# A nanobody against a Nostoc JAB domain-containing protein

A tyrosine on a short helix stood out in this site on a JAB domain-containing protein from Nostoc. It lay between an exposed stretch of backbone and an acidic C-terminal tail, and the starting nanobody approached it with both CDR1 and CDR3. All structures and outcomes described here are computed predictions, unverified by experiment.

Target sequence: MNLVNYIIAATDELPPITAQLYEYIFAANGVFIRAKRSFMEAMWPIGECEIRGLAEVEAYLRWEGEQIPFSFLNQMLVDAQSTHNEVLWYLWQETDWLMSKPEQLASPHSVTPVYHSLVNTDYEKALVEVHSHGDMRPFFSSQDNADEQGFRIYAVLGCVRSRPAISVRIGLAGYFCPIPAYMVFADFNNDLIEDTYEH

Starting nanobody: QVQLQESGGGLVQAGGSLRLSCAASGSISSVLAMGWYRQAPGKQRELVAHSLKSGLNIYADSVKGRFTISRDNAKNTVYLQMNSLKPEDTAVYYCNAYVTDLDGKRGTYWGQGTQVTVSS

Co-folded model of the target and the binder:
């Protein structure tokens, strides 16, 4: 079993995902990345590819998880408002959604979980990572891109003390696919927190 | 301000097919996503499929491979092709759209719902 596979889409019926990490798909309509984990499977374009004779494939997100109750987002916002530092949260689903704030080193401009052996097993379970940017807009920075390598949903809360806003994306191996916040958070209220999707 | 017009529901035997459509109209600057949720009696509303402006299609695990969503951006219309229907697909299907209005505000809008009934 390979860590990474490379698939040529000779037909539009792709084989099952077997790579441990992710797979590249070369299709008539682009180069795609795909992966599966508990609760989700996704495939989206990451580059252009024009090879005659290949089939076209469609990007997708297959979602098994429930939406996260909006109350978690409210709690994260309150926590972010109580400090000038960035804050990092992990969220995962068992019977119900659970959230933890791992032991972390934080400043107004960065947040990093404390590495090792005090082991935040919640990281391994996390389907969703959220961090805050304090009063700044919720853009994913180049540092966020470098840090956000696992197959997860990533979100940034920003403008937390003015007009709170959120950006949400799927991430995998340094490739990203923006998605609207309401796909992740139940009963999402754009009047309380602005979703920046496709701004 | 924004209205969703749904069509295509009905009664069908198991193994059959239906196609739903939904058109958005009104004070729309951009349609960011469109699709369907469904609600069976006594159950919570659940995601079925959504098509994002980016081209990403989102599916519930229970329908992937049987249902296909597609979108006509020129008409602000989305279609759901439902194949290999099962009795557990019986529900009211609600069109849902995520829209930026002409004032630049974002919000979700819901259709009235259309009944899909799959008999065994």
């Amino acid at each position: 079993m390979n860590l990474v596979n490379y698939i040529i889409a000779a037909t539009d019926e792709l084989p099952p995902i077997t790579a441990q990490l992710y797979e590249y798909i070369f299709a008539a309509n682009g180069v795609f990345i795909r992966a599966k984990r508990s609760f989700m499977e996704a495939m989206w374009p990451i580059g252009e590819c024009e090879i005659r004779g290949l089939a076209e494939v469609e990007a997708y997100l297959r979602w098994e998880g429930e939406q996260i109750p909006f109350s978690f987002l409210n709690q994260m916002l309150v926590d972010a408002q109580s400090t000038h530092n960035e804050v990092l949260w992990y969220l995962w689903q068992e019977t119900d959604w659970l959230m933890s704030k791992p032991e972390q080193l934080a400043s107004p401009h960065s947040v990093t979980p404390v590495y090792h052996s005090l082991v935040n097993t919640d990281y391994e379970k996390a389907l969703v990572e959220v961090h805050s940017h304090g009063d700044m807009r919720p853009f994913f920075s180049s540092q966020d891109n470098a840090d956000e390598q696992g197959f997860r949903i990533y979100a940034v809360l920003g403008c937390v003390r003015s007009r709170p806003a959120i950006s949400v994306r799927i991430g995998l191996a340094g490739y990203f696919c923006p998605i609207p916040a309401y796909m992740v958070f139940a009963d999402f209220n754009n009047d309380l927190i602005e979703d920046t999707y496709e701004h | 301000q924004v209205q969703l017009q749904e069509s295509g529901g009905g009664l069908v035997q198991a193994g059959g097919s239906l196609r739903l459509s939904c058109a958005a109209s009104g004070s729309i600057s951009s349609v960011l996503a469109m699709g369907w949720y469904r609600q069976a009696p006594g159950k919570q509303r659940e995601l079925v499929a959504h098509s994002l402006k980016s081209g990403l299609n989102i599916y519930a695990d229970s329908v992937k491979g049987r249902f296909t969503i597609s979108r006509d951006n020129a008409k602000n219309t989305v279609y759901l092709q439902m194949n290999s229907l099962k009795p557990e697909d019986t529900a009211v299907y609600y069109c849902n759209a995520y829209v930026t209005d002409l004032d630049g505000k974002r919000g979700t809008y819901w259709g009235q719902g259309t009944q899909v009934t799959v008999s065994s």

Numbering runs sequentially along each chain, not by an antibody scheme. Each step made one edit to the working design, the best binder up to that point.

## Around target Y182 and the tail

Our model suggested that A33L, in CDR1, greatly hindered recognition of the target. The binder's alanine had rested against that helical tyrosine, target Y182, and with leucine no reliable complex emerged. The space probably fitted a methyl group but little more, so alanine stayed.

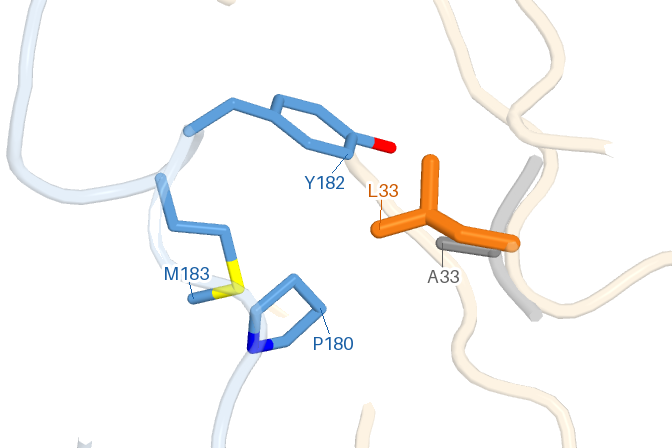
A33L near target P180, Y182 and M183, with the old side chain in gray, the new one in orange and target residues in blue. Dashes in these pictures mark polar contacts in a single prediction; the text counts only contacts that most of the models share.

L52F, in CDR2, was flagged for a large predicted affinity loss. The leucine had nestled against target I179 and P180, whereas the phenylalanine variant could not be placed with confidence. Both side chains are hydrophobic, so size or shape was the likelier problem.

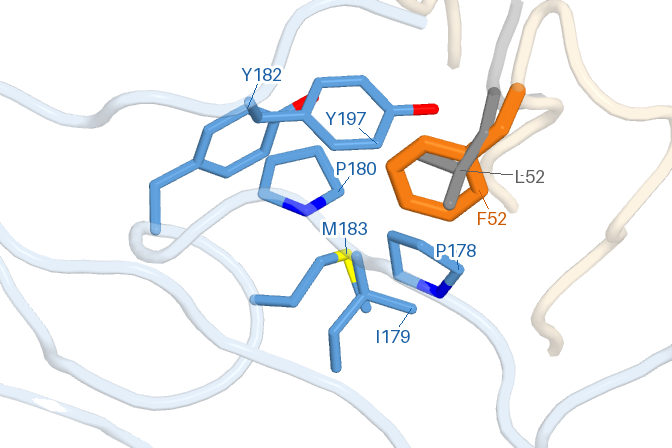
L52F with target I179, P180, Y182, M183 and Y197.

The binder with R106K, in CDR3, was a predicted hit comparable to the working design. Arginine had hydrogen-bonded to the backbone of target D195, Y197 and E198, and had also bonded to and leaned on H199. Lysine reached the backbone of target D195, T196 and Y197 instead. Either positive donor seemed able to engage the tail, and arginine was retained.

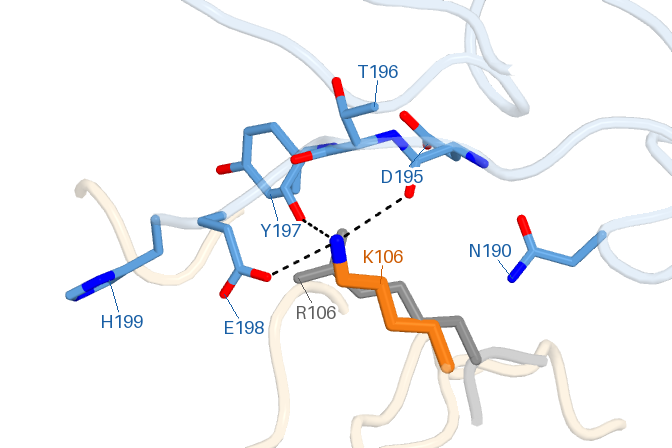
R106K with target N190 and D195 through H199.

A quick pass on L52Y predicted serious harm to binding. The binder leucine's fit against target I179 and P180 again gave way to an uncertain placement. A hydroxyl did not rescue the ring, which strengthened the case that this spot was too tight for an aromatic.

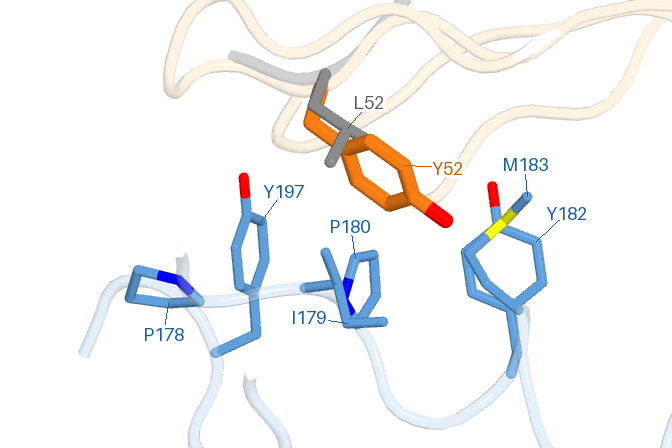
L52Y, laid onto the earlier design's pose, with target I179, P180, M183 and Y197.

## The CDR2 turn and the CDR3 tyrosine

Predicted binding by the G55Y variant trailed far behind that of the working design. Glycine and tyrosine alike only grazed target A59, and the variant even gained polar contacts elsewhere, so the contacts did not explain the loss. Glycine can adopt backbone angles that strain other residues, and this CDR2 turn may have needed them.

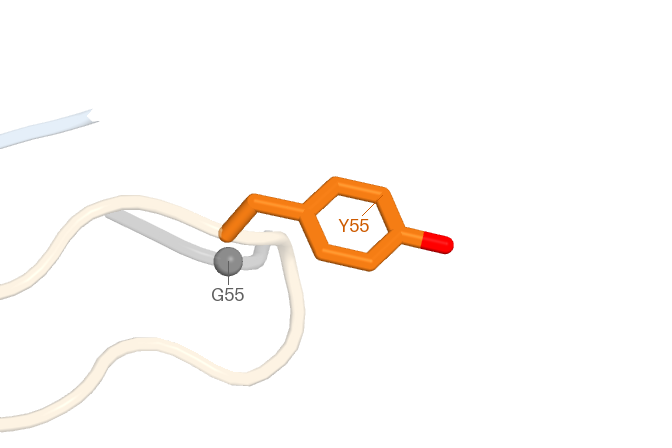
G55Y, with no target residue close enough to be drawn.

Our model suggested that Y98F, in CDR3, left recognition essentially unchanged. The binder's tyrosine had lain against target P180, Y182 and D195 while hydrogen-bonding to N190 and D195. Phenylalanine gave up those bonds, but kept the packing and extended it to target Y197. The hydroxyl thus looked dispensable, though without a gain the edit was not adopted.

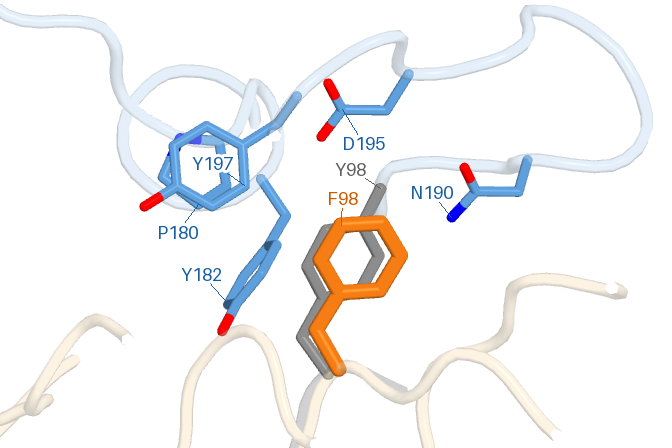
Y98F with target P180, Y182, N190, D195 and Y197.

Y98D was flagged for a predicted loss of affinity. Aspartate lost the tyrosine's packing and hydrogen bonds and only brushed target Y182, which also slipped away from binder A33. Read alongside Y98F, this pointed to the ring as the useful part, although a negative charge near target D195 may have added to the cost.

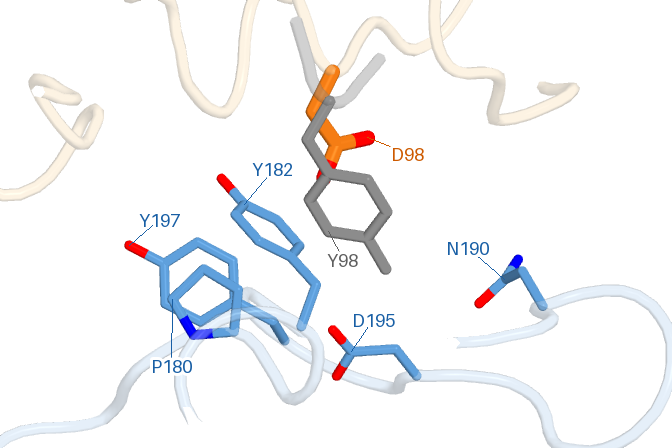
Y98D with target P180, Y182, N190, D195 and Y197.

## The paired strand and the flanking loops

The binder with Y59V, in CDR2, came out level with the working design in the prediction. Valine made the same backbone hydrogen bonds to target L61 and W63 as tyrosine had. Such strand-like pairing uses main-chain atoms, which probably explained why the ring was not missed. Tyrosine remained in the working design.

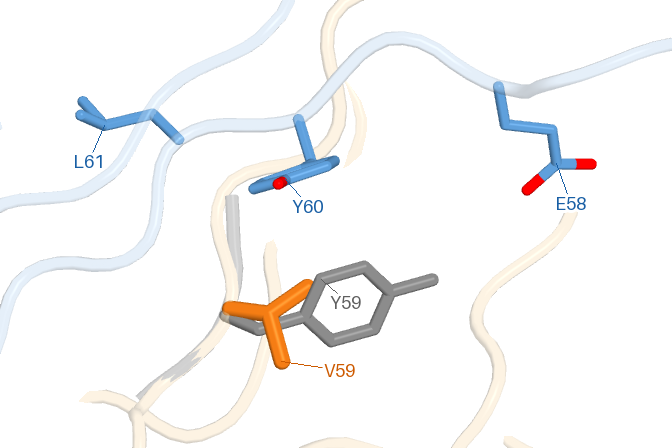
Y59V with target E58, Y60 and L61.

A quick pass on K53D, also in CDR2, predicted better binding. Lysine had made only glancing contact with target Y197 and E198. Aspartate hydrogen-bonded to and packed against target Y197 and H199, and binder S54 settled against H199 too. The tail's overall acidity would have been a poor guide here, since a short acceptor apparently suited these particular neighbours better than a long cation. K53D entered the working design.

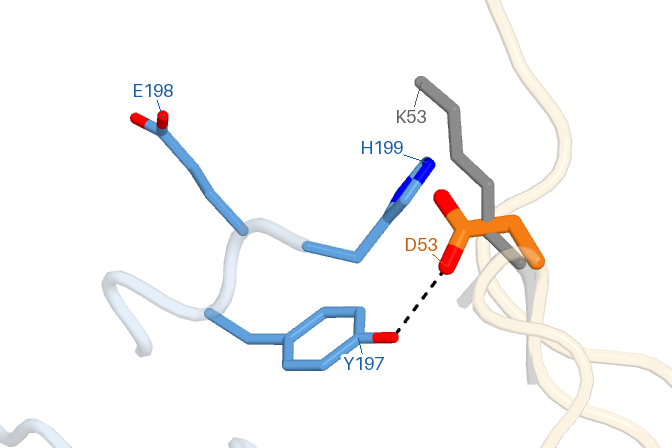
K53D with target Y197, E198 and H199.

Predicted binding by the D101L variant resembled that of the working design. Neither residue at this CDR3 position held a lasting contact with the target, so the new hydrophobic surface presumably had nothing to bury itself against. Aspartate was kept.

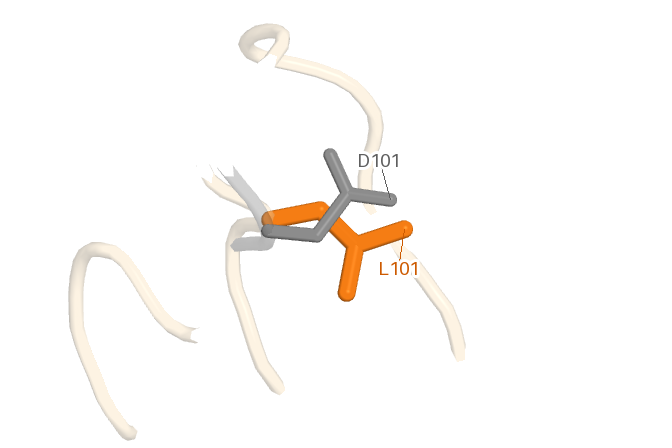
D101L, with no target residue close enough to be drawn.

Our model suggested that I58V, in CDR2, enhanced recognition. Valine touched target L61 and M183 just as isoleucine had, while binder Y98 gained packing against target N190. Trimming a methyl group may have let the surfaces sit more comfortably, though the contacts alone did not establish why. I58V was carried forward with K53D.

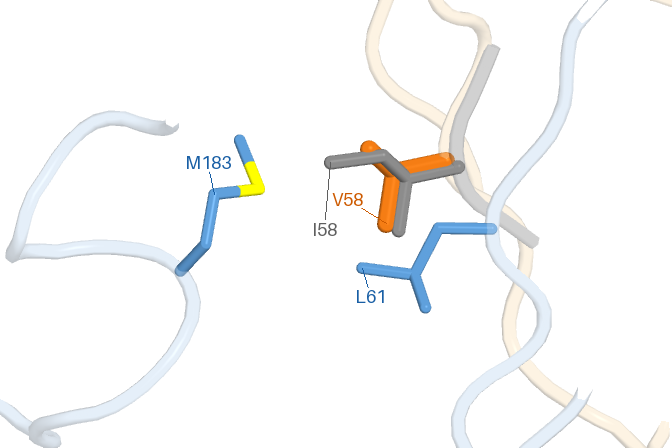
I58V with target L61 and M183.

Y59E was flagged for a predicted affinity gain. Glutamate preserved the backbone pairing with target L61 and W63, and added packing and a salt bridge with target R62. Elsewhere, binder D61 came against target R62, while binder N96 and T108 engaged target Y182. Unlike tyrosine or valine, glutamate offered the arginine an opposite charge, a plausible source of the gain. The working design now held K53D/I58V/Y59E.

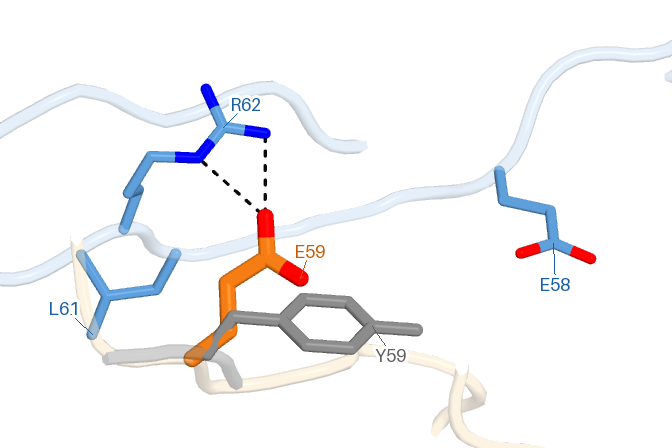
Y59E with target E58, L61 and R62.

The binder with E59R was predicted to be a much weaker hit than the working design. The salt bridge gave way to a positive charge beside target R62, and binder residues 59 and 61 both lost their backbone bonds to target W63. Repulsion had probably loosened the pairing. Charge fitted the whole series here: neutral residues were interchangeable, the acid fared better and the base far worse. Glutamate stayed.

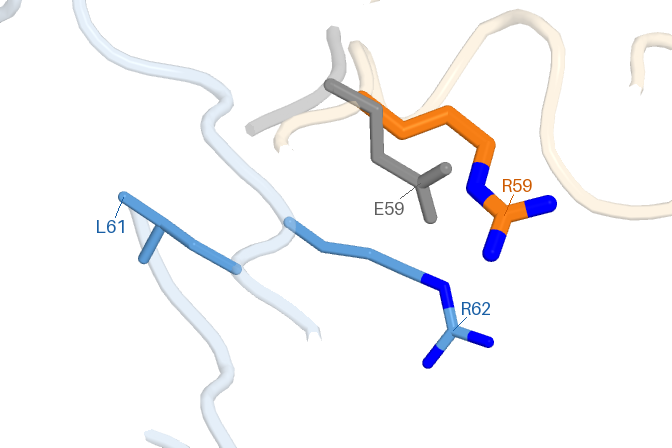
E59R with target L61 and R62.

## The loops facing the target's C-terminal region

A quick pass on G55L predicted a steep drop in binding. Leucine, like glycine, hardly reached target A59, but binder L32 and D53 lost contacts with target Y197, and binder A33 lost target Y182. Since tyrosine had also fared badly here, a turn that depended on glycine was the simplest inference.

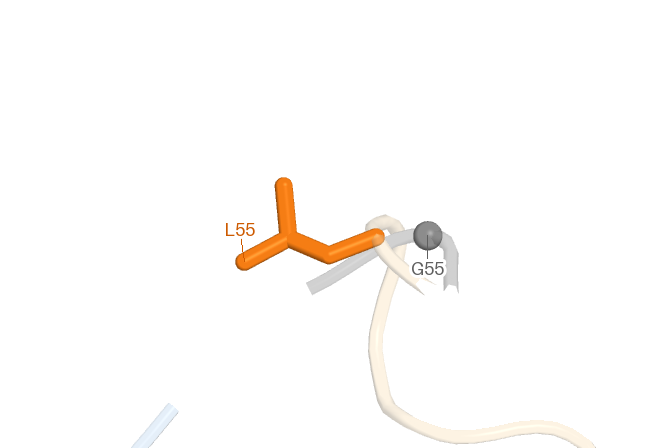
G55L, with no target residue close enough to be drawn.

Predicted binding by the D53S variant fell short of that of the working design. Aspartate had bonded to and packed against target Y197, which serine merely skimmed, and binder R106 lost its bond to that residue's backbone. Being small and polar was apparently not enough. Of the side chains tried here, only the carboxylate held Y197, and it was retained.

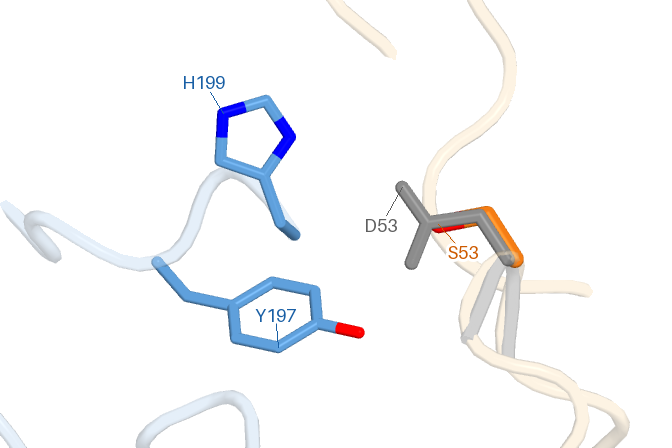
D53S with target Y197 and H199.

Our model suggested that L52Y, now made on the K53D/I58V/Y59E background, again severely hindered recognition. The leucine by then contacted target M183 as well as I179 and P180, and tyrosine yielded no trustworthy complex. The edits nearby had evidently made no room for a ring.

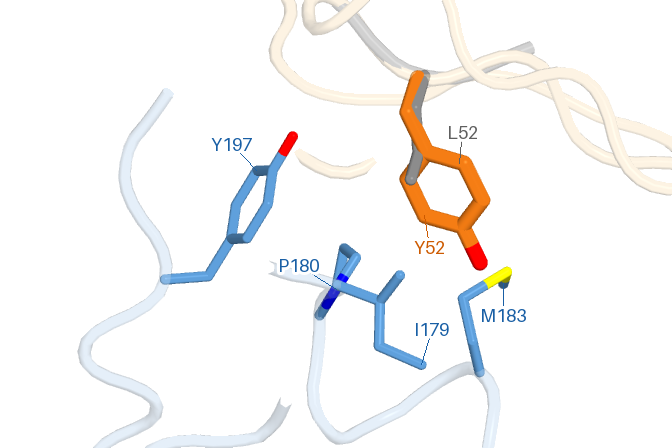
L52Y, laid onto the earlier design's pose, with target I179, P180, M183 and Y197.

G107R, in CDR3, was flagged as making little predicted difference to affinity. Glycine had been at the fringe of target N190, and arginine found no stable partner. Around target Y182, binder H50 gained contacts while N96 and T108 lost theirs. A positive charge near the acidic tail seemed to add nothing without a partner, so glycine remained.

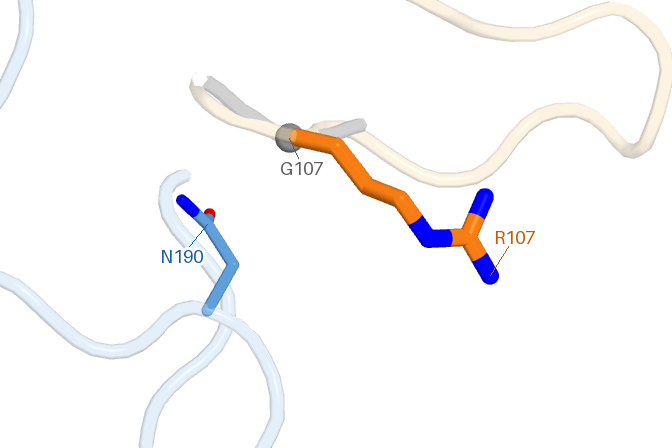
G107R with target N190.

## What the site asks of a binder

The best design overall carried K53D/I58V/Y59E, all in CDR2. It was predicted to bind far better than the starting nanobody, with a confidently modelled interface.

Final nanobody: QVQLQESGGGLVQAGGSLRLSCAASGSISSVLAMGWYRQAPGKQRELVAHSLDSGLNVEADSVKGRFTISRDNAKNTVYLQMNSLKPEDTAVYYCNAYVTDLDGKRGTYWGQGTQVTVSS

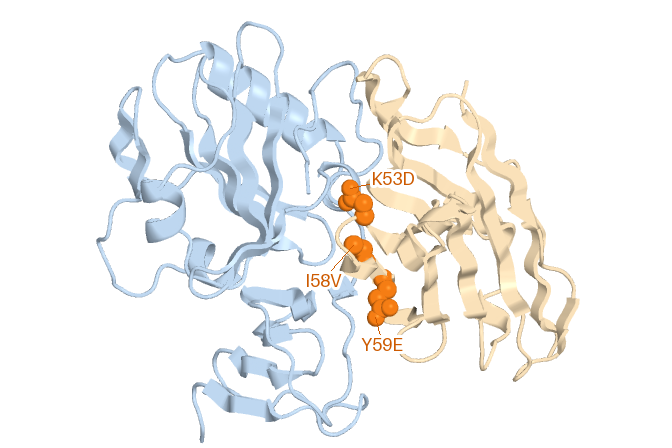
The whole final complex, with the target in pale blue, the binder in pale orange and the side chains that differ from the start as orange spheres.

The predictions favor a binder that pairs its backbone with target A59, L61 and W63, using positions 57, 59 and 61, and presents an acid at 59 to target R62. Against the hydrophobic surface of target L61, I179, P180, Y182 and M183, they favor a close fit over bulk: alanine at binder 33, leucine at 52, valine at 58 and an aromatic ring at 98, with or without its hydroxyl. At the tail, they favor aspartate at binder 53 for target Y197, and arginine or lysine at 106 for the backbone around target D195.

They also favor keeping glycine at binder 55, and avoiding leucine at 33, aromatics at 52, a positive charge at 59 and aspartate at 98. The edits at binder 101 and 107, which lacked a firm target partner, brought no predicted benefit.